A protein surface built from strands and loops poses an awkward chemical problem. Greasy side chains lie among charges and polar backbone groups, and a binder has to cover the former without stripping water from the latter and offering nothing in return. The target here was a DUF1433 domain-containing protein from Listeria, and the binder was a helical minibinder of 64 residues.

The target sequence, possibly one domain of the full protein: MKHLENRALFNEQKEKVTLYLKHNIPDFKTVTFTNEEFNPIGISIDGYINTDKNLSFTAGKDVKIFSCSDELDKMFKEPRKGYDEILSGLKSYED

The starting binder: SKEEREKDLKLLKKFLGQMAKDEGIKELREEIKNAKTSEEFIKVVLKHFDEMPKEYQELAKKVI

Structure prediction before any mutation:
């Protein structure tokens, strides 16, 4: 069923976004998702963290592309790890 | 449609801006920030096209 598949797909993507945020943001507490959509570029998922709408983000499929507000960007630890790196564990030995 | 293209350009702008920040490409980052119209933004993308990672080049091709 197409509607159920889309809901499951977006829920899967939201879980990936949550893992990405939780891993890369030491002060991460909560995430709130505000929008999700398909478009010709792909999937986009919008939200913010820690109940603060200034800490906002937009994520593409599998978190391969990710954009956030300047305020949220300052909260990321360095080096920032991609979602695939997080799943693979310690492959982030380089910069 | 034009409305869909404008929406896609706005999304592309978000992702390219973040990529330029993450990669430390200061000129691209500033030019994206200062682009006030879609036409200005497209010019910035074309100017910097070859220095973008392949994934971002492919994304830009779908929109511009």
């Amino acid at each position: 069923m197409k509607h159920l598949e889309n809901r499951a797909l977006f829920n899967e993507q939201k879980e990936k976004v949550t893992l990405y945020l939780k891993h890369n943001i030491p002060d991460f507490k909560t995430v709130t998702f505000t929008n999700e959509e398909f478009n010709p570029i792909g999937i986009s998922i919008d939200g913010y963290i820690n109940t603060d709408k200034n800490l906002s983000f937009t994520a593409g499929k599998d978190v391969k592309i990710f954009s956030c507000s300047d305020e949220l960007d300052k909260m990321f630890k360095e080096p920032r790890k991609g979602y695939d790196e997080i799943l693979s564990g310690l492959k982030s030995y380089e910069d | 449609s034009k409305e869909e293209r404008e929406k896609d350009l706005k999304l592309l702008k978000k992702f390219l801006g973040q990529m330029a920040k993450d990669e430390g490409i200061k000129e691209l980052r500033e030019e994206i920030k200062n682009a006030k119209t879609s036409e200005e933004f497209i010019k910035v993308v074309l100017k910097h096209f070859d220095e973008m990672p392949k994934e971002y080049q492919e994304l830009a091709k779908k929109v511009i």

Every structure and every change in binding described here was predicted by computation, not measured. Each variant made a single edit to the current lead, meaning the best binder so far. At first that was the starting design, which could not be placed on the target with confidence.

Carrying L to A at position 59, the binder formed a stronger predicted interaction with the target than the starting design did. The new alanine, in the binder's fourth helix, rested against I41 in a target loop. There was no reliable earlier pose to compare, but a plausible reading is that leucine took up too much room and a lone methyl group let the helix approach. This variant became the current lead.

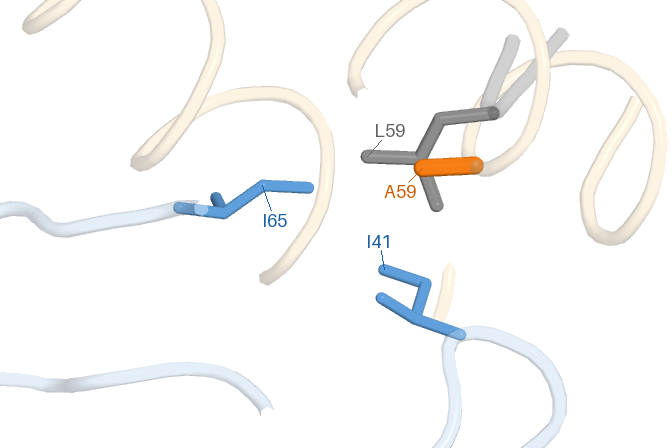
L to A at position 59, with the old side chain in gray, the new one in orange, and target residues I41 and I65 in blue. In every panel, a dashed line is a polar contact in that particular model; the discussion ignores those that don't recur across predictions.

With F to Y at position 15 in place, predicted binding was stronger than for the current lead. The phenylalanine, in the binder's first helix, already nestled among target residues I41, T58, I65, F66 and S67. Tyrosine kept all of that packing and added a hydrogen bond to the backbone of target G60. Its hydroxyl probably supplied the gain by finding a polar partner at the edge of the ring's resting place. The edit was kept.

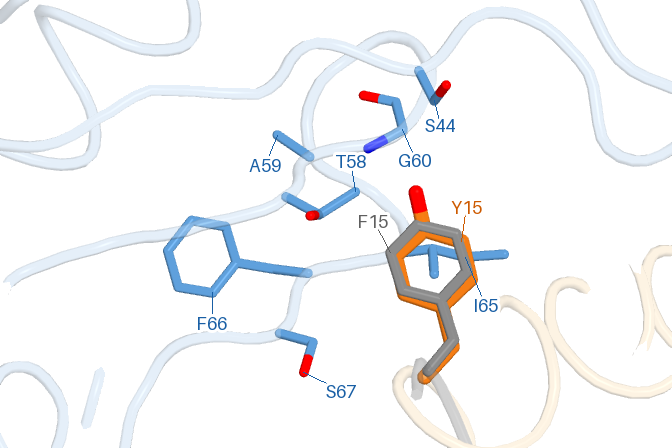
F to Y at position 15, among target residues including T58, G60, I65, F66 and S67.

The next variant modeled L to F at position 11, and it appeared to impair binding severely. Leucine had leaned on target I41 from the first helix, whereas the phenylalanine variant had no dependable pose. A broad, rigid ring may not fit where a branched aliphatic chain does, even though both are hydrophobic. Leucine stayed.

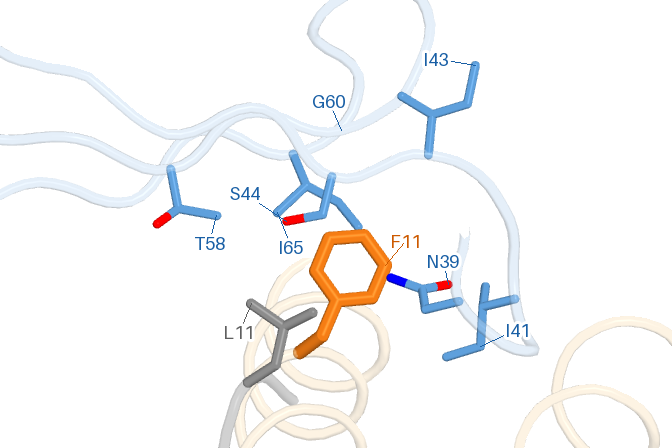
L to F at position 11, with target I41 and neighbors including N39, I43 and S44.

Carrying D to N at position 22, the binder was predicted to hold the target more tightly than the current lead did. The aspartate, in the first helix, had formed a salt bridge with target R80 but also sat near the negative charge of target D73. Asparagine only grazed them both. Packing was lost elsewhere too, between binder L12 and target I41 and between binder Q18 and target F66. Relief from charge repulsion seems to have outweighed these losses, and the edit was carried forward.

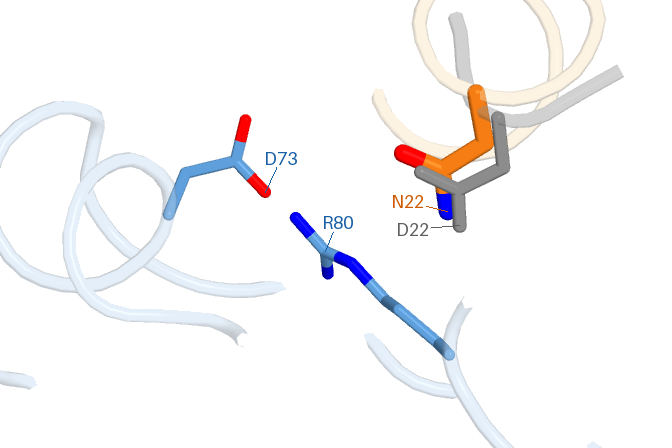
D to N at position 22, beside target D73 and R80.

With K to R at position 14, computed binding was about the same as for the current lead. This first-helix lysine made a hydrogen bond to target T58 and a backbone hydrogen bond to target S67. Arginine retained only the latter, which suggests that the T58 bond was dispensable as long as the side chain remained long and positive. The lead kept its lysine.

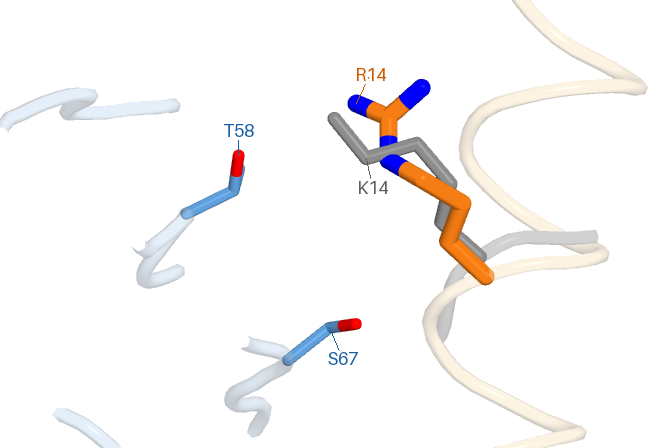
K to R at position 14, with target T58 and S67.

Modeled next was N to K at position 22, which appeared to weaken binding greatly. Asparagine had made only glancing contact with target D73 and R80, and with lysine the complex could no longer be placed reliably. A positive charge might suit D73, but it could also repel R80, and the longer chain may have been hard to accommodate. The edit was dropped.

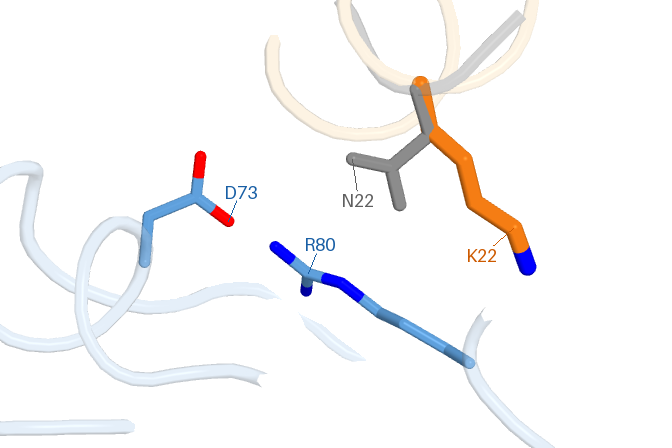
N to K at position 22, laid onto the earlier design's pose near target D73 and R80.

Carrying V to N at position 63, the binder had a far weaker predicted interaction than the current lead. Valine, in the fourth helix, was one of the nonpolar side chains gathered around target I41. The asparagine variant found no convincing pose, probably because an isoleucine offers an amide nothing to replace its hydrogen bonds with water. Valine was retained.

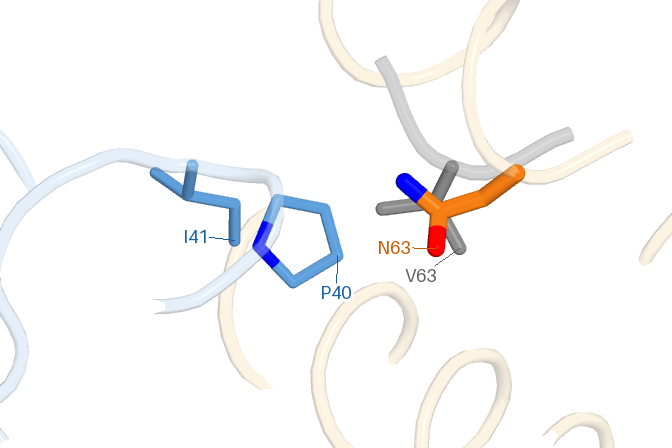
V to N at position 63, next to target P40 and I41.

With Q to E at position 18 in place, predicted binding fell far below that of the current lead. From the first helix, glutamine had touched target S67 and formed hydrogen bonds with target D73 and the backbone of target C68. Glutamate left the pose uncertain. It has nearly the same shape, but its charged side chain cannot donate a hydrogen bond and would likely be repelled by D73. The lead was unchanged.

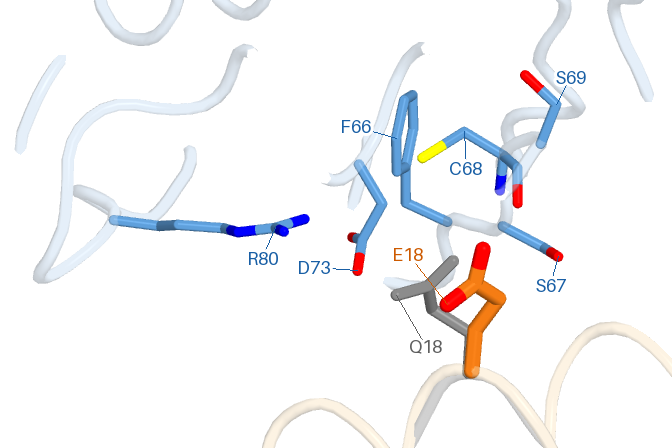
Q to E at position 18, superimposed on the earlier pose with target residues including S67, C68 and D73.

Modeling Y to F at position 15, a reversal of the earlier edit, suggested weaker binding. The ring kept the same packing partners but lost its hydrogen bond to the backbone of target G60. Binder Q18 regained contact with target F66, which was apparently not enough to compensate. The comparison again pointed to the value of the hydroxyl, and tyrosine stayed.

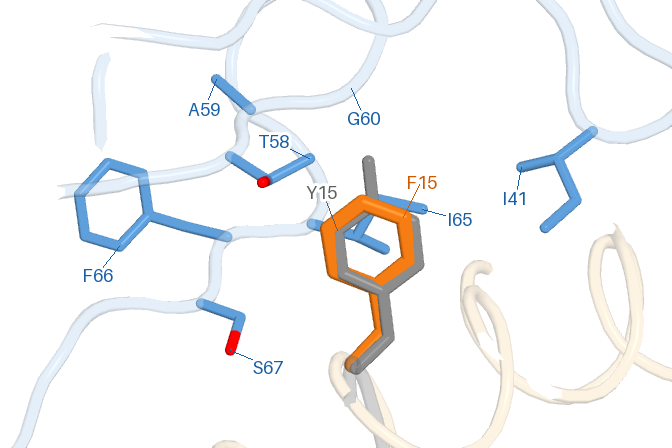
Y to F at position 15, among target residues including I41, G60, I65 and F66.

Carrying K to E at position 14, the binder was expected to bind much more weakly than the current lead. Where the lysine had made hydrogen bonds with target T58 and S67, there was now no trustworthy arrangement to inspect. The edit both shortened the side chain and reversed its charge, and either could be costly at a site with several acidic residues. It was set aside.

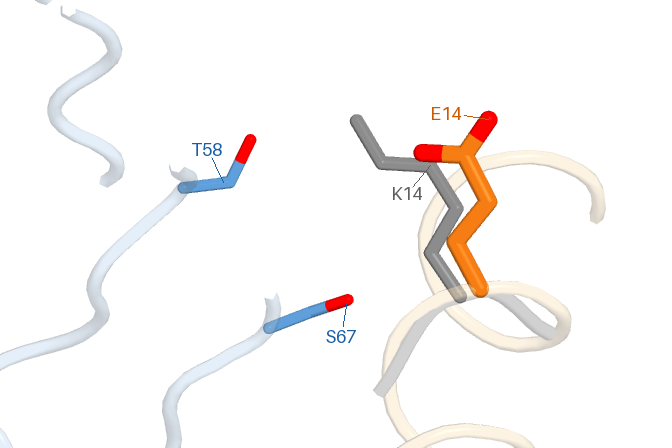
K to E at position 14, laid onto the earlier pose beside target T58 and S67.

With N to Q at position 22, modeled binding was far weaker than for the current lead. Glutamine keeps the neutral amide and adds just one methylene, yet the binder no longer docked convincingly. Asparagine's faint contacts with target D73 and R80 do not explain so large an effect, although the lysine and glutamine variants together hint at a limit on length. Asparagine remained.

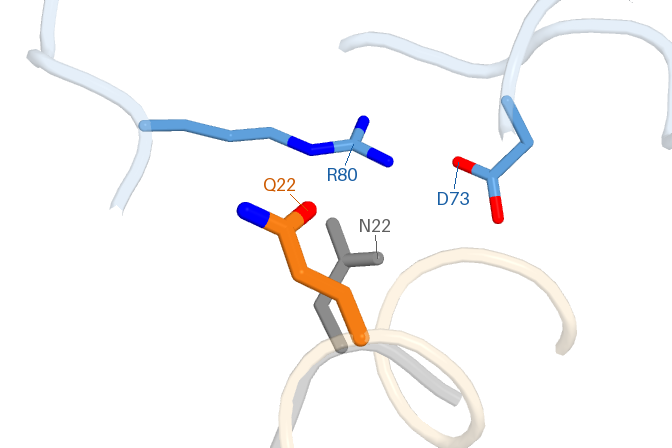
N to Q at position 22, overlaid on the earlier pose with target D73 and R80.

The edit modeled in the following variant was K to M at position 21, and it appeared to damage binding badly. This lysine reached from the first helix to form salt bridges with D70 and D73, both in a helical part of the target. Methionine has similar reach but no charge, and it gave no settled pose. The pairing with those carboxylates was probably an important anchor, and the lysine was kept.

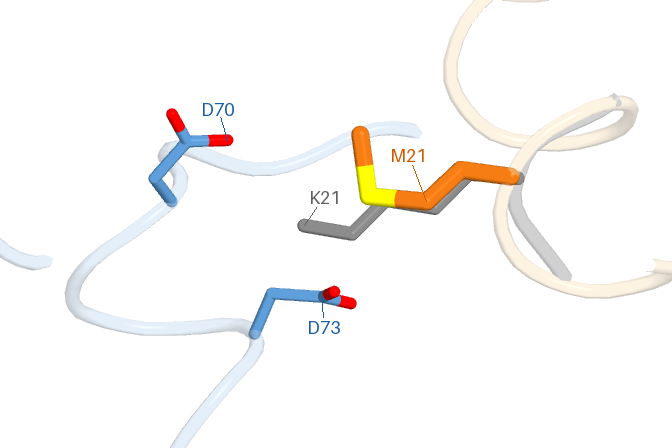
K to M at position 21, placed on the earlier pose near target D70 and D73.

Carrying Y to S at position 15, the binder formed a much weaker computed interaction than the current lead. Tyrosine had combined broad packing, including on target I41, I65 and F66, with its bond to target G60. Serine left the binding mode unresolved. It too has a hydroxyl, but presumably could neither fill the ring's space nor reach the same backbone partner. The edit was discarded.

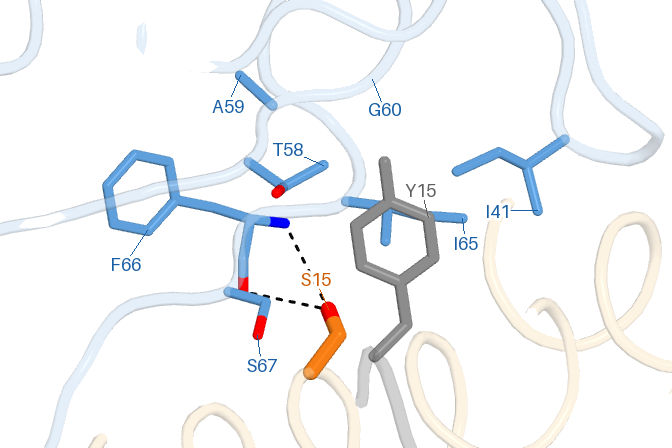
Y to S at position 15, with target residues including I41, T58, G60 and I65.

With K to N at position 14 in place, predicted binding dropped sharply, and no reliable pose emerged. Asparagine can form hydrogen bonds, but that apparently did not let it stand in for lysine beside target T58 and S67. Together with the arginine and glutamate variants, this suggested a need for length, positive charge or both. Lysine again stayed.

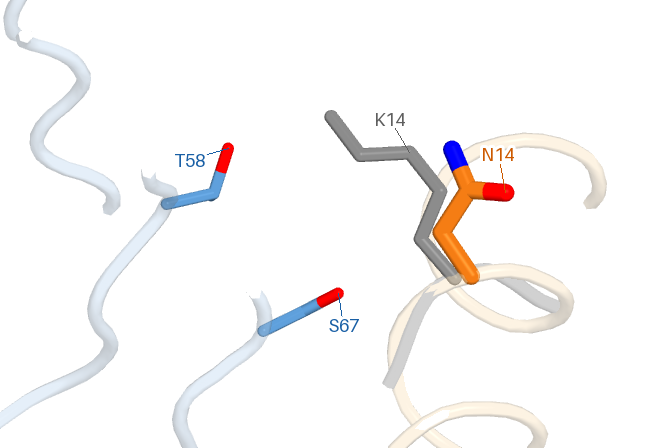
K to N at position 14, superimposed on the earlier pose by target T58 and S67.

When Q to Y at position 18 was modeled, it appeared to impair binding greatly. Glutamine had fitted against target S67 while bonding to target C68 and D73, but the tyrosine variant could not be positioned with any certainty. A bulky ring may have held the first helix away from the target strand. The edit was not adopted.

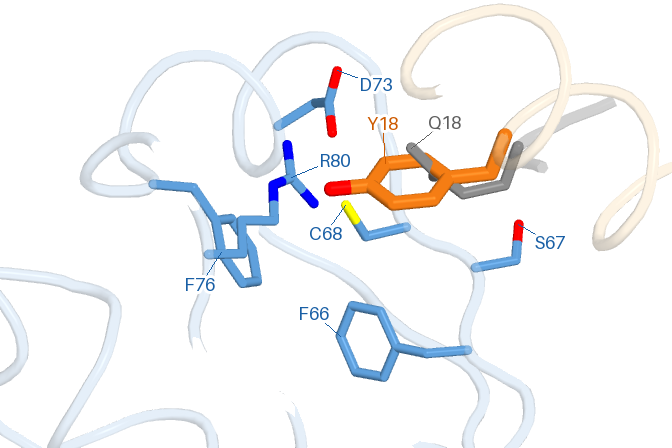
Q to Y at position 18, laid onto the earlier pose among target residues including S67, C68, D73 and F76.

Carrying K to E at position 26, the binder roughly matched the current lead in predicted binding. This position lay in the second helix, and neither side chain made lasting contact with the target. That probably explains why a charge reversal passed unnoticed here after being so costly at position 14. The edit was not carried forward.

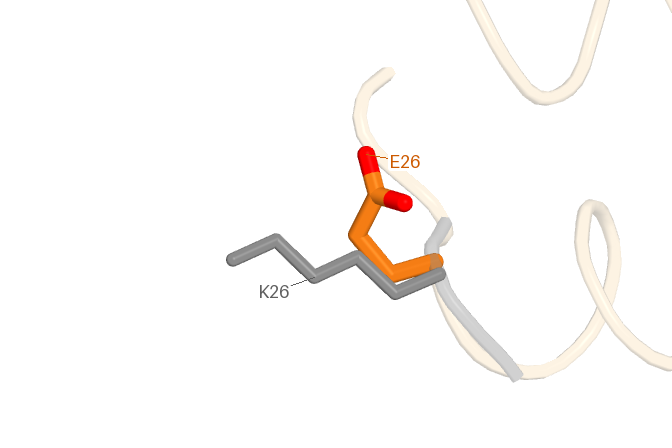
K to E at position 26, with no target residue near enough to be drawn.

With A to E at position 59, binding was predicted to be far weaker than for the current lead. Alanine had sat against target I41, and glutamate left the binder without a credible pose. It would have pressed a larger, charged group against a hydrophobic side chain. Since leucine had also fared worse, small size seemed to matter here, and alanine was retained.

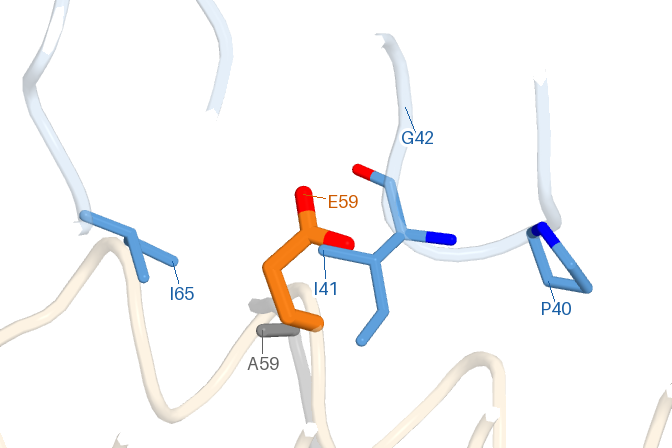
A to E at position 59, overlaid on the earlier pose with target P40, I41, G42 and I65.

Another variant modeled Y to W at position 56, which appeared to weaken binding severely. The tyrosine lay against target I65 from the fourth helix, while tryptophan yielded no well-defined complex. Being aromatic was evidently not sufficient, perhaps because the fused rings were too wide for the space. Tyrosine stayed.

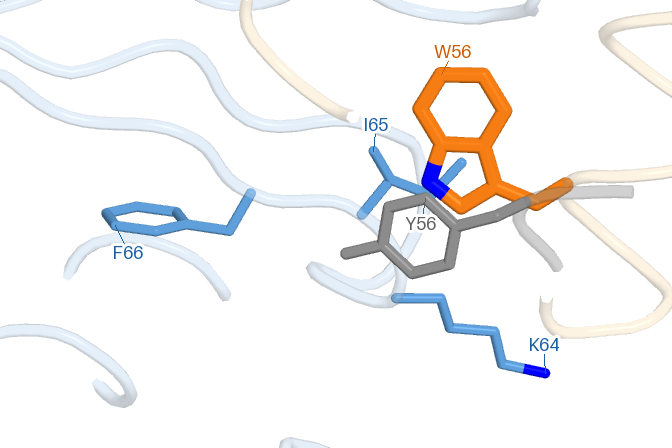
Y to W at position 56, placed on the earlier pose beside target K64, I65 and F66.

Carrying Q to S at position 18, the binder formed a stronger predicted interaction than the current lead. Serine gave up glutamine's hydrogen bond to target D73, but preserved the packing on target S67 and the bond to the backbone of target C68, and it added a hydrogen bond to S67. The fourth helix gained contacts as well: binder Y56 bonded to the backbone of target F66, and binder K62 settled against target I41. A small, neutral polar side chain may have let both helices sit more snugly. The edit was kept.

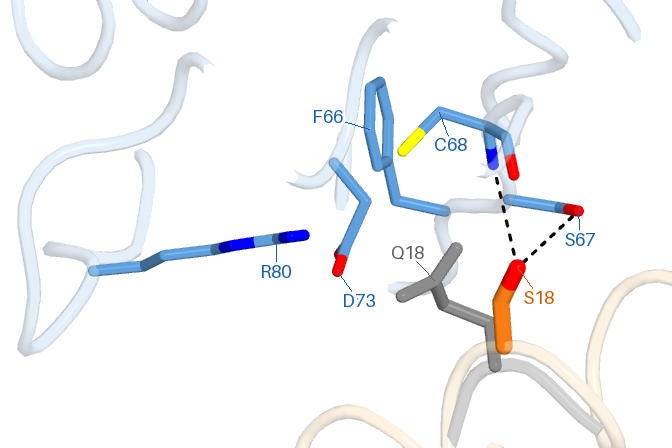
Q to S at position 18, with target F66, S67, C68, D73 and R80.

That variant was the best overall. It combined L to A at position 59, F to Y at position 15, D to N at position 22 and Q to S at position 18. Its predicted binding was far better than that of the starting design, and its interface was modeled with confidence.

The final binder: SKEEREKDLKLLKKYLGSMAKNEGIKELREEIKNAKTSEEFIKVVLKHFDEMPKEYQEAAKKVI

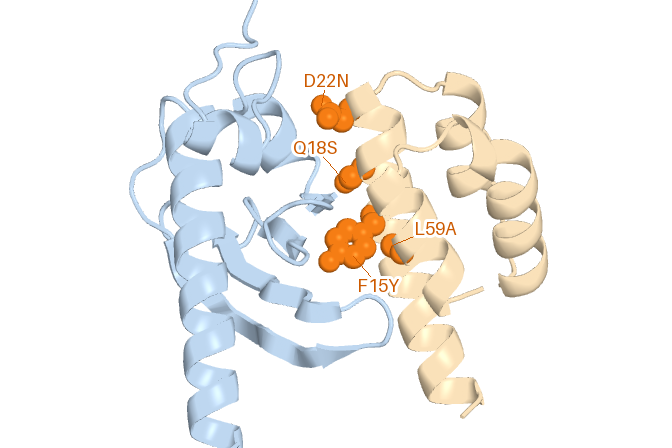
The whole final complex, with the target in pale blue, the binder in pale orange and the side chains that differ from the start as orange spheres.

The predictions favored a binder whose first and fourth helices fitted closely around target I41 and I65. That meant aliphatic side chains at binder positions 11 and 63, a small alanine at 59, and tyrosine over tryptophan at 56. Tyrosine at 15 supplied both a ring for packing and a hydroxyl for the target backbone. Along the neighboring target strand, the preference was for a long, positive residue at binder position 14 and a small, neutral hydrogen-bonding one at 18.

Toward the edge of the site, the predictions favored a positive charge at binder position 21, facing target D70 and D73, and a short, neutral amide at 22, which in the final design rested against target R80. Binder K7 also paired with target E37, and binder D8 and E55 touched target P40 and K64 respectively, though no edit tested those positions. The things to avoid were extra bulk in the closely packed center, swapping the nonpolar contacts of target I41 for polar ones, removing the positive charge at binder position 14 or 21, and placing an acid next to target D73.